Designing a minibinder against a Hyphomicrobiales antibiotic biosynthesis monooxygenase

The target was an antibiotic biosynthesis monooxygenase from Hyphomicrobiales: MSLYTILVEFDIKPGHEHEFAQLVTENAQKSVEVEPGCHQFDVWTCSQNPQTFVLYEIYENEAAFRDHMSVEHFKLFDAAIGDMVADKRVRRLLPTADAAA

The starting binder was: GKYIYEIKYRRKNGFSAALDAFSEALGDDAEVVEASRNKEKIIIIKFLVDEAKKISEKEVIRILRKAAKKLKIKNVKITRRRLN

Modelled complex:
């Protein structure tokens, strides 16, 4: 069974980049550390736009992704970043073989 | 056939909780495709549903509207389109 891959993009309001980077990094580290179904959680910024953050997340399955959205450290992160975020987008990614089907 | 269901509404907070709740309500009958919240607080959540898997349009809409009501989402717009 293939893993469950999610791509998240945040556009962060000017002046909040540093604080968001700290919070999202803490959330990413905690997710991999304490969520058995979270296999990978990488955080990136765009080289030409430091206000754009990209998260590459790999979960065991869809249920593990839903569990991630209900755990305490995620809920605290989500609440803390609310006013920092201009735009957020979540995409389910598929291997290219599945996308062609 | 396969369909994309789009849920659209306006809300400042609770994006992830809503995504989780809609996804849980649909369970195995749907896959998350995409979800977004823009700077105007417009939230769009998209699910892929294979209606050949014994779920009808009526049932999908019923489930989605029930979840929206439970989340106290007002003025929700639900549309679907055939994927192929």
């Amino acid at each position: 069974m293939s893993l469950y891959t999610i791509l998240v993009e945040f556009d962060i309001k000017p002046g909040h980049e540093h604080e968001f980077a700290q919070l999202v990094t803490e959330n990413a580290q905690k997710s991999v550390e304490v969520e058995p179904g979270c296999h990978q959680f990488d955080v990136w910024t765009c080289s030409q736009n430091p206000q754009t953050f990209v998260l590459y997340e790999i979960y065991e399955n869809e249920a593990a992704f839903r569990d991630h959205m209900s755990v305490e450290h995620f809920k605290l992160f989500d609440a803390a970043i609310g006013d920092m975020v201009a735009d957020k987008r979540v995409r389910r990614l598929l291997p290219t073989a599945d996308a062609a089907a | 056939g396969k369909y994309i269901y789009e849920i659209k509404y306006r809300r400042k907070n609770g994006f992830s909780a809503a995504l989780d709740a809609f996804s849980e309500a649909l369970g195995d009958d749907a896959e998350v495709v995409e979800a977004s919240r823009n700077k105007e607080k417009i939230i769009i959540i998209k699910f892929l549903v294979d209606e050949a898997k014994k779920i009808s349009e009526k049932e999908v809409i019923r489930i989605l509207r029930k979840a929206a009501k439970k989340l106290k989402i007002k003025n929700v717009k639900i549309t679907r389109r055939r994927l192929n």

All structures and binding effects described here were predicted by computer, and none was measured in a laboratory.

1. The first mutant gave the binder asparagine in place of both Asp20 and Ala35, glycine in place of Asn38 and glutamine in place of Lys39. Asp20 had rested on the target's Met69, Ala35 and Lys39 had made backbone hydrogen bonds to its Val90 and Ala86, and Asn38 had only grazed it. The predicted effect was strongly negative. No reliable complex emerged, and no single replacement could be blamed.

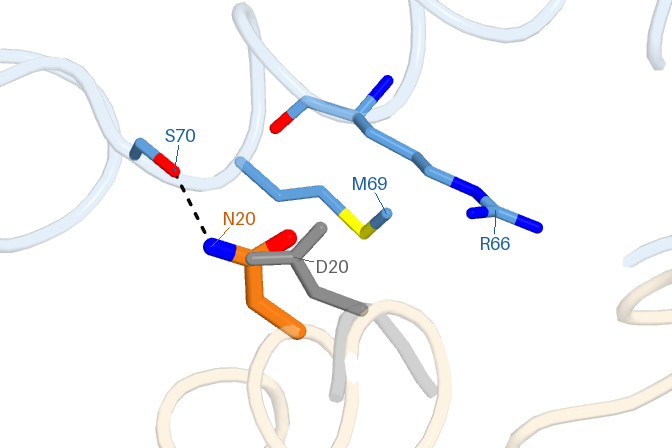
Asparagine (orange) in place of Asp20 (gray), with the target's Arg66, Met69 and Ser70 (blue). Dashes in these pictures mark polar contacts in a single prediction; a bond that most other predictions lack is treated as absent in the text.

2. Next came proline in place of Lys39, a loop residue hydrogen-bonded to the target's Ala86 and Asp87. Against the template, the best design so far, the predicted effect was negative. Proline merely leaned on Asp87; lacking an amide hydrogen, it probably could not sustain the backbone pairing this template used.

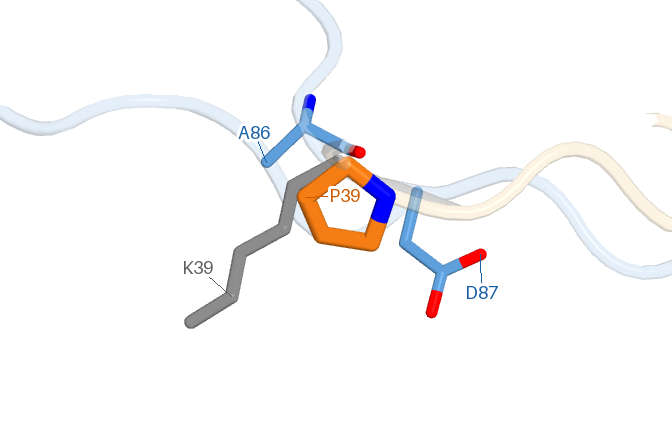
Proline in place of Lys39, near the target's Ala86 and Asp87.

3. Isoleucine went in place of Glu34, which lay on the binder's second strand against the target's Arg89 and Arg91. This had a large negative predicted effect, leaving no dependable binding pose. An acid presumably suited those positive neighbors better than a branched hydrocarbon did.

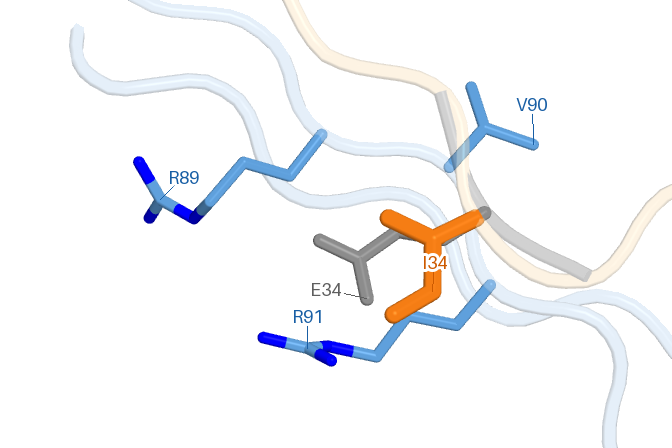
Isoleucine in place of Glu34, beside the target's Arg89, Val90 and Arg91.

4. This mutant had only asparagine in place of Asp20, the first-helix residue touching the target's Met69. The predicted effect was positive, and it became the template. Asn20 kept that contact, reached the target's Arg66 and hydrogen-bonded to its Ser70, while the binder's Ser23 and Val32 gained hydrogen bonds. An uncharged side chain probably sat more comfortably against methionine.

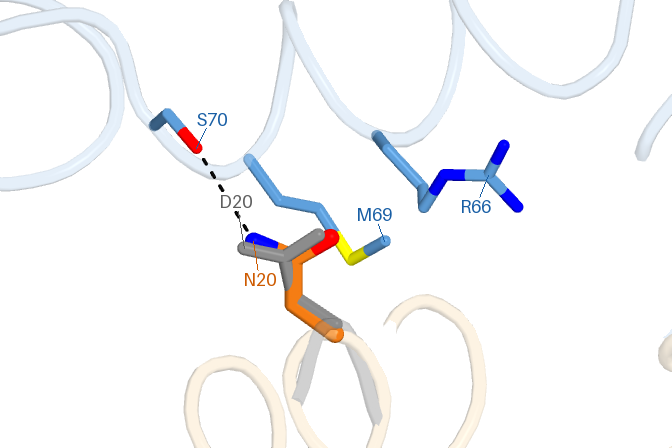
Asparagine in place of Asp20, facing the target's Arg66, Met69 and Ser70.

5. Phenylalanine was put in place of Tyr9, on the first strand, which had no lasting contact with the target. The predicted effect proved positive, and the replacement was kept. Phe9 stayed off the interface, but the binder's Glu31 and Val32 now met the target's Tyr4, and Lys39 lost its backbone pairing with the target's Ala86. Removing the hydroxyl may have subtly repacked the binder.

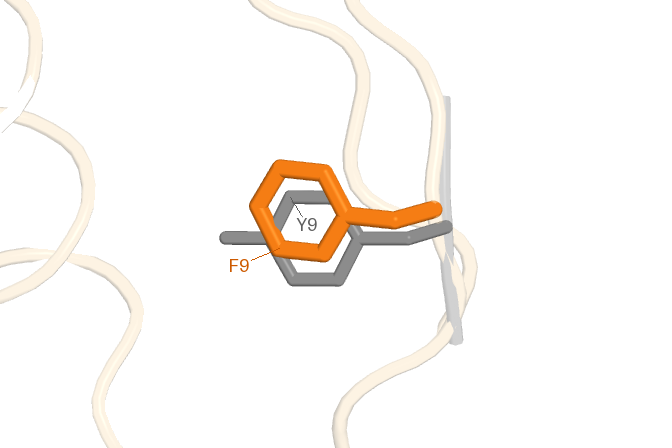
Phenylalanine in place of Tyr9, with no target residue near enough to show.

6. Here histidine went in place of Asn13, leucine in place of Asn20, isoleucine in place of Arg37 and proline in place of Lys39. Asn13 had no steady partner; on the target, Asn20 had touched Arg66, Met69 and Ser70, Arg37 had bonded to the backbones of Val85 and Lys88, and Lys39 had rested on Ala86. Together they had a positive predicted effect and formed the new template.

Leu20 covered the same three residues, Ile37 kept the Lys88 pairing, and the binder's Ser16 gained a hydrogen bond to the target's Asp78. Credit could not be divided, though proline may have cost less now that the Ala86 pairing was already gone.

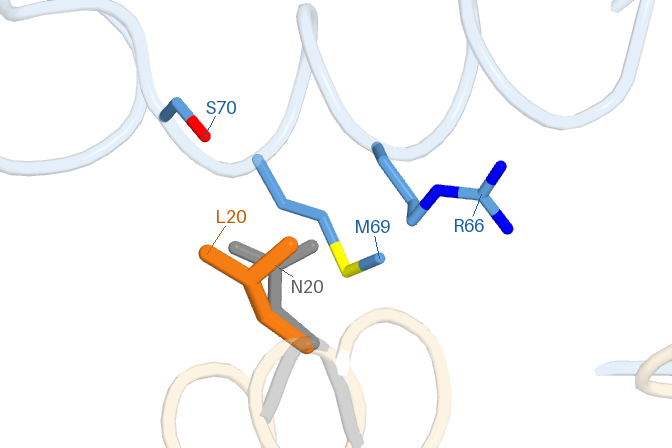
Leucine in place of Asn20, with the target's Arg66, Met69 and Ser70.

7. Glycine was tried in place of Val32, whose backbone hydrogen-bonded to the target's Tyr4 and Glu62. The predicted effect was negative. Both bonds vanished, and neighboring Glu31 no longer packed against the target. Although these were backbone bonds, valine's preference for strands had probably held them in position, which flexible glycine could not do.

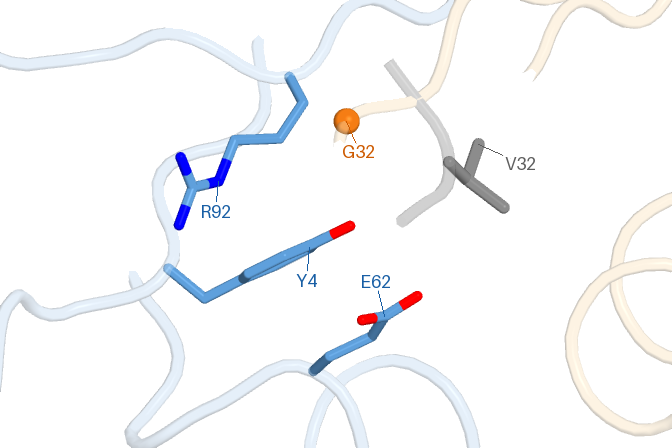
Glycine in place of Val32, near the target's Tyr4, Glu62 and Arg92.

8. Lysine went in place of Ala52, a loop residue without steady target contact. The predicted effect was neutral, so the template stood. Lysine found no partner either, and was probably too distant to matter.

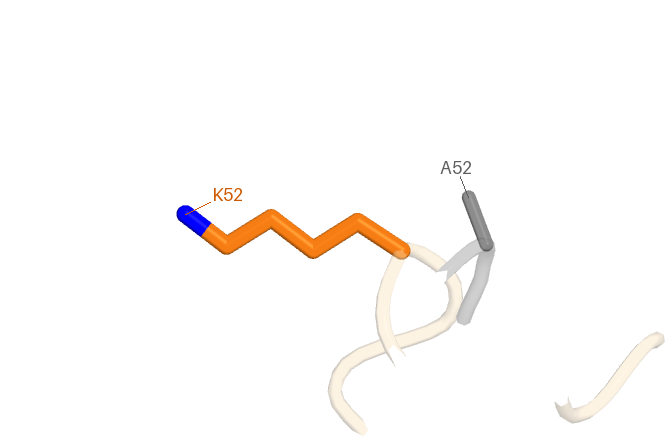
Lysine in place of Ala52, with no target residue within drawing range.

9. Glutamine was placed on the first helix, in place of Glu24, which leaned on the target's Arg66. The predicted effect was negligible. Gln24 only brushed Arg66 and Ser70, suggesting that the original charge and contact had contributed little.

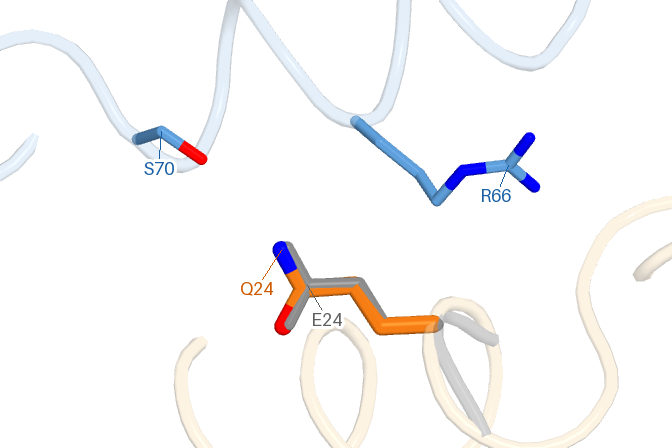
Glutamine in place of Glu24, by the target's Arg66 and Ser70.

10. This mutant carried asparagine in place of Ile37, whose backbone paired with the target's Lys88. A negative predicted effect followed. The pairing survived, so the contacts did not explain the loss; asparagine's poor fit to strands was one possible cause.

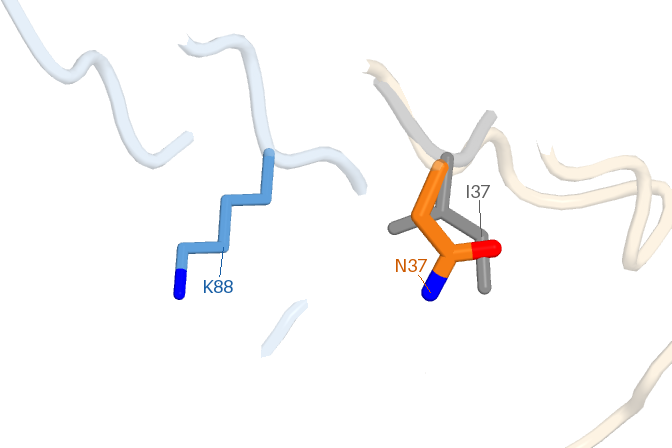
Asparagine in place of Ile37, opposite the target's Lys88.

11. Asparagine was also tried in place of Glu24, beside the target's Arg66. Here the predicted effect was neutral. The shorter amide scarcely reached Arg66, again suggesting a dispensable contact.

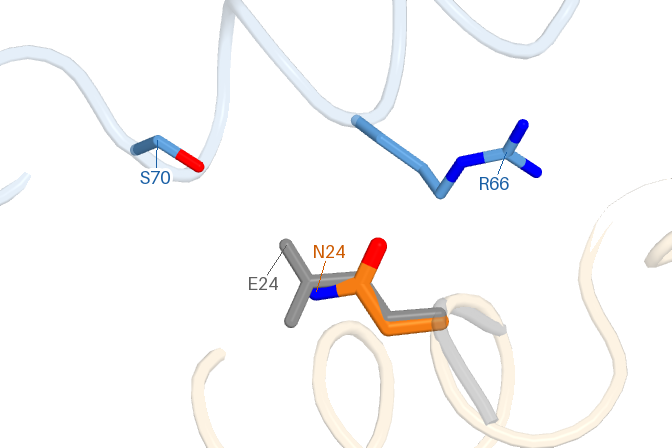
Asparagine in place of Glu24, near the target's Arg66 and Ser70.

12. Glutamate went in place of Ser16, a first-helix residue that packed against the target's Phe74 and hydrogen-bonded to its Asp78. The predicted effect came out negative. Glu16 formed a salt bridge with the target's Lys88, but lost the hydrogen bond and pressed against Asp78. Its length probably forced it too close to that like charge.

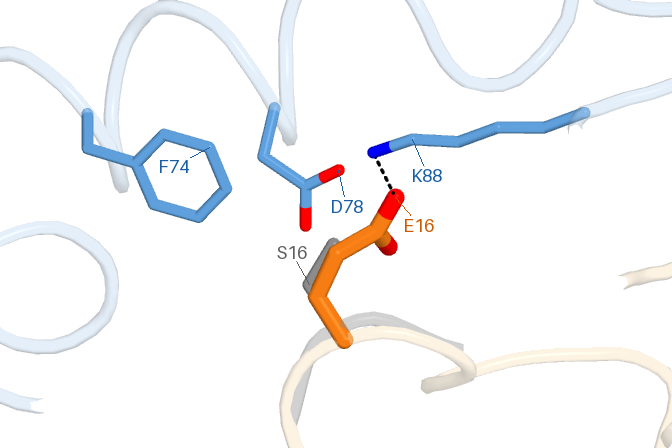
Glutamate in place of Ser16, among the target's Phe74, Asp78 and Lys88.

13. The next mutant combined tryptophan in place of Ser16, histidine in place of Leu20, alanine in place of Val33 and glutamate in place of Ala35. The first two originals had faced the target's helices at Phe74 and Met69, and the others had paired with its Arg92 and Val90. The predicted effect was sharply negative, with no credible pose. Crowding by tryptophan or a disturbed strand could have contributed, but neither was isolated.

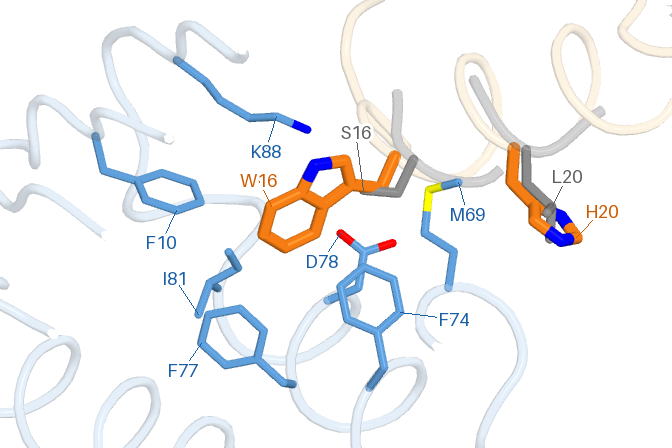
Tryptophan in place of Ser16 and histidine in place of Leu20, with target residues including Met69, Phe74, Asp78 and Lys88.

14. Glutamate went in place of Phe15, tyrosine in place of Glu24, tryptophan in place of Gly27 and arginine in place of Pro39. On the target, Phe15 had touched Lys88, Glu24 and marginally Gly27 had met Arg66, and Pro39 had rested on Asp87. Overall, the predicted effect was negative.

Yet Glu15 and Arg39 made salt bridges to the target's Lys88 and Asp87, and Arg39 restored the Ala86 pairing. These gains may have been outweighed by Glu15 approaching the target's Asp78, which lost its bond to the binder's Ser16.

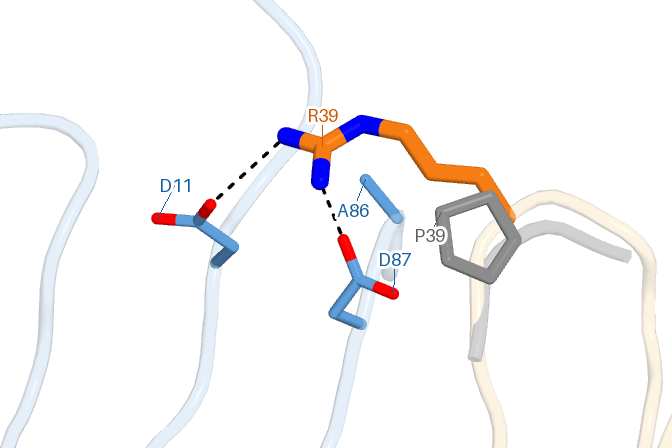
Arginine in place of Pro39, near the target's Asp11, Ala86 and Asp87.

15. Aspartate was tried in place of Ser16, the partner of the target's Phe74 and Asp78. The predicted effect was essentially nil, and the template stayed. Like glutamate, Asp16 bridged to the target's Lys88 and lay near Asp78, but it did not pack against that acid. Its shorter reach probably let attraction and repulsion balance.

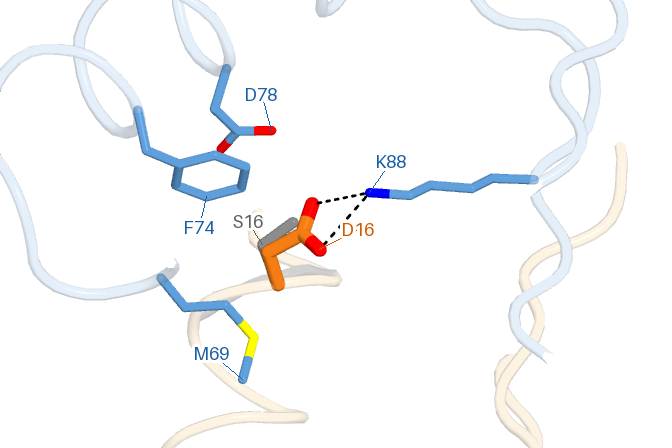
Aspartate in place of Ser16, with the target's Met69, Phe74, Asp78 and Lys88.

16. This mutant had arginine in place of Ser16, valine in place of Ala30, isoleucine in place of Val32 and aspartate in place of Asn38. Ser16 had bonded to the target's Asp78 and Val32 to its Tyr4 and Glu62, while the other two had hardly touched it. The predicted effect was heavily negative.

Arg16 made a salt bridge with Asp78 and Ile32 kept both bonds, but the binder's Leu20 and Glu31 each lost a contact. Arginine's bulk may have shifted the helix, though the cause remained unresolved.

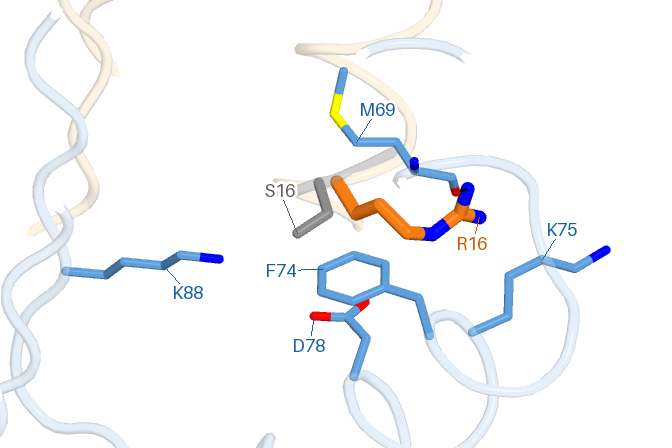
Arginine in place of Ser16, among the target's Met69, Phe74, Lys75, Asp78 and Lys88.

17. Arginine went in place of Glu24, reversing the charge next to the target's Arg66. The predicted effect was neutral. Arg24 made only glancing contact with Arg66 and Ser70, and probably had room to turn toward solvent.

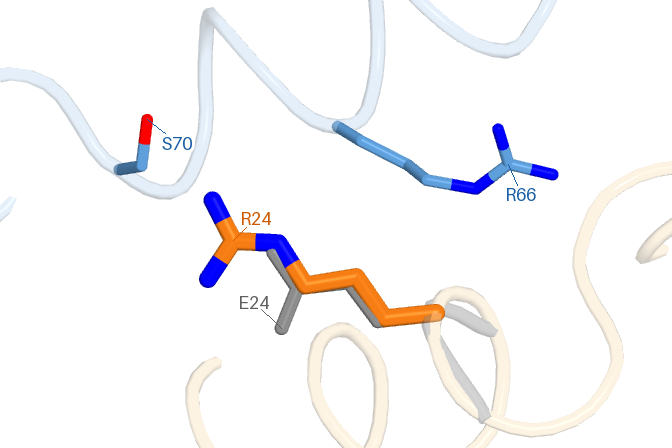
Arginine in place of Glu24, beside the target's Arg66 and Ser70.

The best design was therefore mutant 6, carrying Phe9, His13, Leu20, Ile37 and Pro39. It was predicted to bind far better than the starting design, through a confidently modelled interface.

Its sequence was: GKYIYEIKFRRKHGFSAALLAFSEALGDDAEVVEASINPEKIIIIKFLVDEAKKISEKEVIRILRKAAKKLKIKNVKITRRRLN

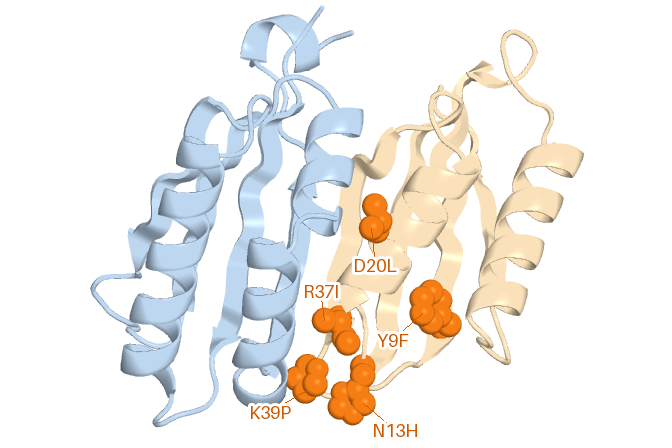
The final complex, with the target pale blue, the binder pale orange and the side chains that differ from the start as orange spheres.

The predictions favored a binder that gripped this target in two ways. The first was strand pairing, with binder Val33, Ala35 and Ile37 bonded to the target's Arg92, Val90 and Lys88, and binder Val32 anchored to its Tyr4 and Glu62. Strand-forming side chains suited positions 32 and 37, where glycine and asparagine, respectively, did worse. Acids complemented the target's arginines: Glu31 met Arg92, Glu34 met Arg91, and the loop residue Asp28 met Arg66.

The second was a helix laid against the target's helices, with binder Leu19 and Leu20 on its Met69, Ser23 bonded to its Arg66, and Phe15 alongside on its Lys88. The predictions favored an uncharged residue at binder position 20 and a small one, such as serine, at 16, while 24 and 52 tolerated the replacements tried alone. They argued against isoleucine at 34, long side chains at 16, and assuming that an added salt bridge would improve binding.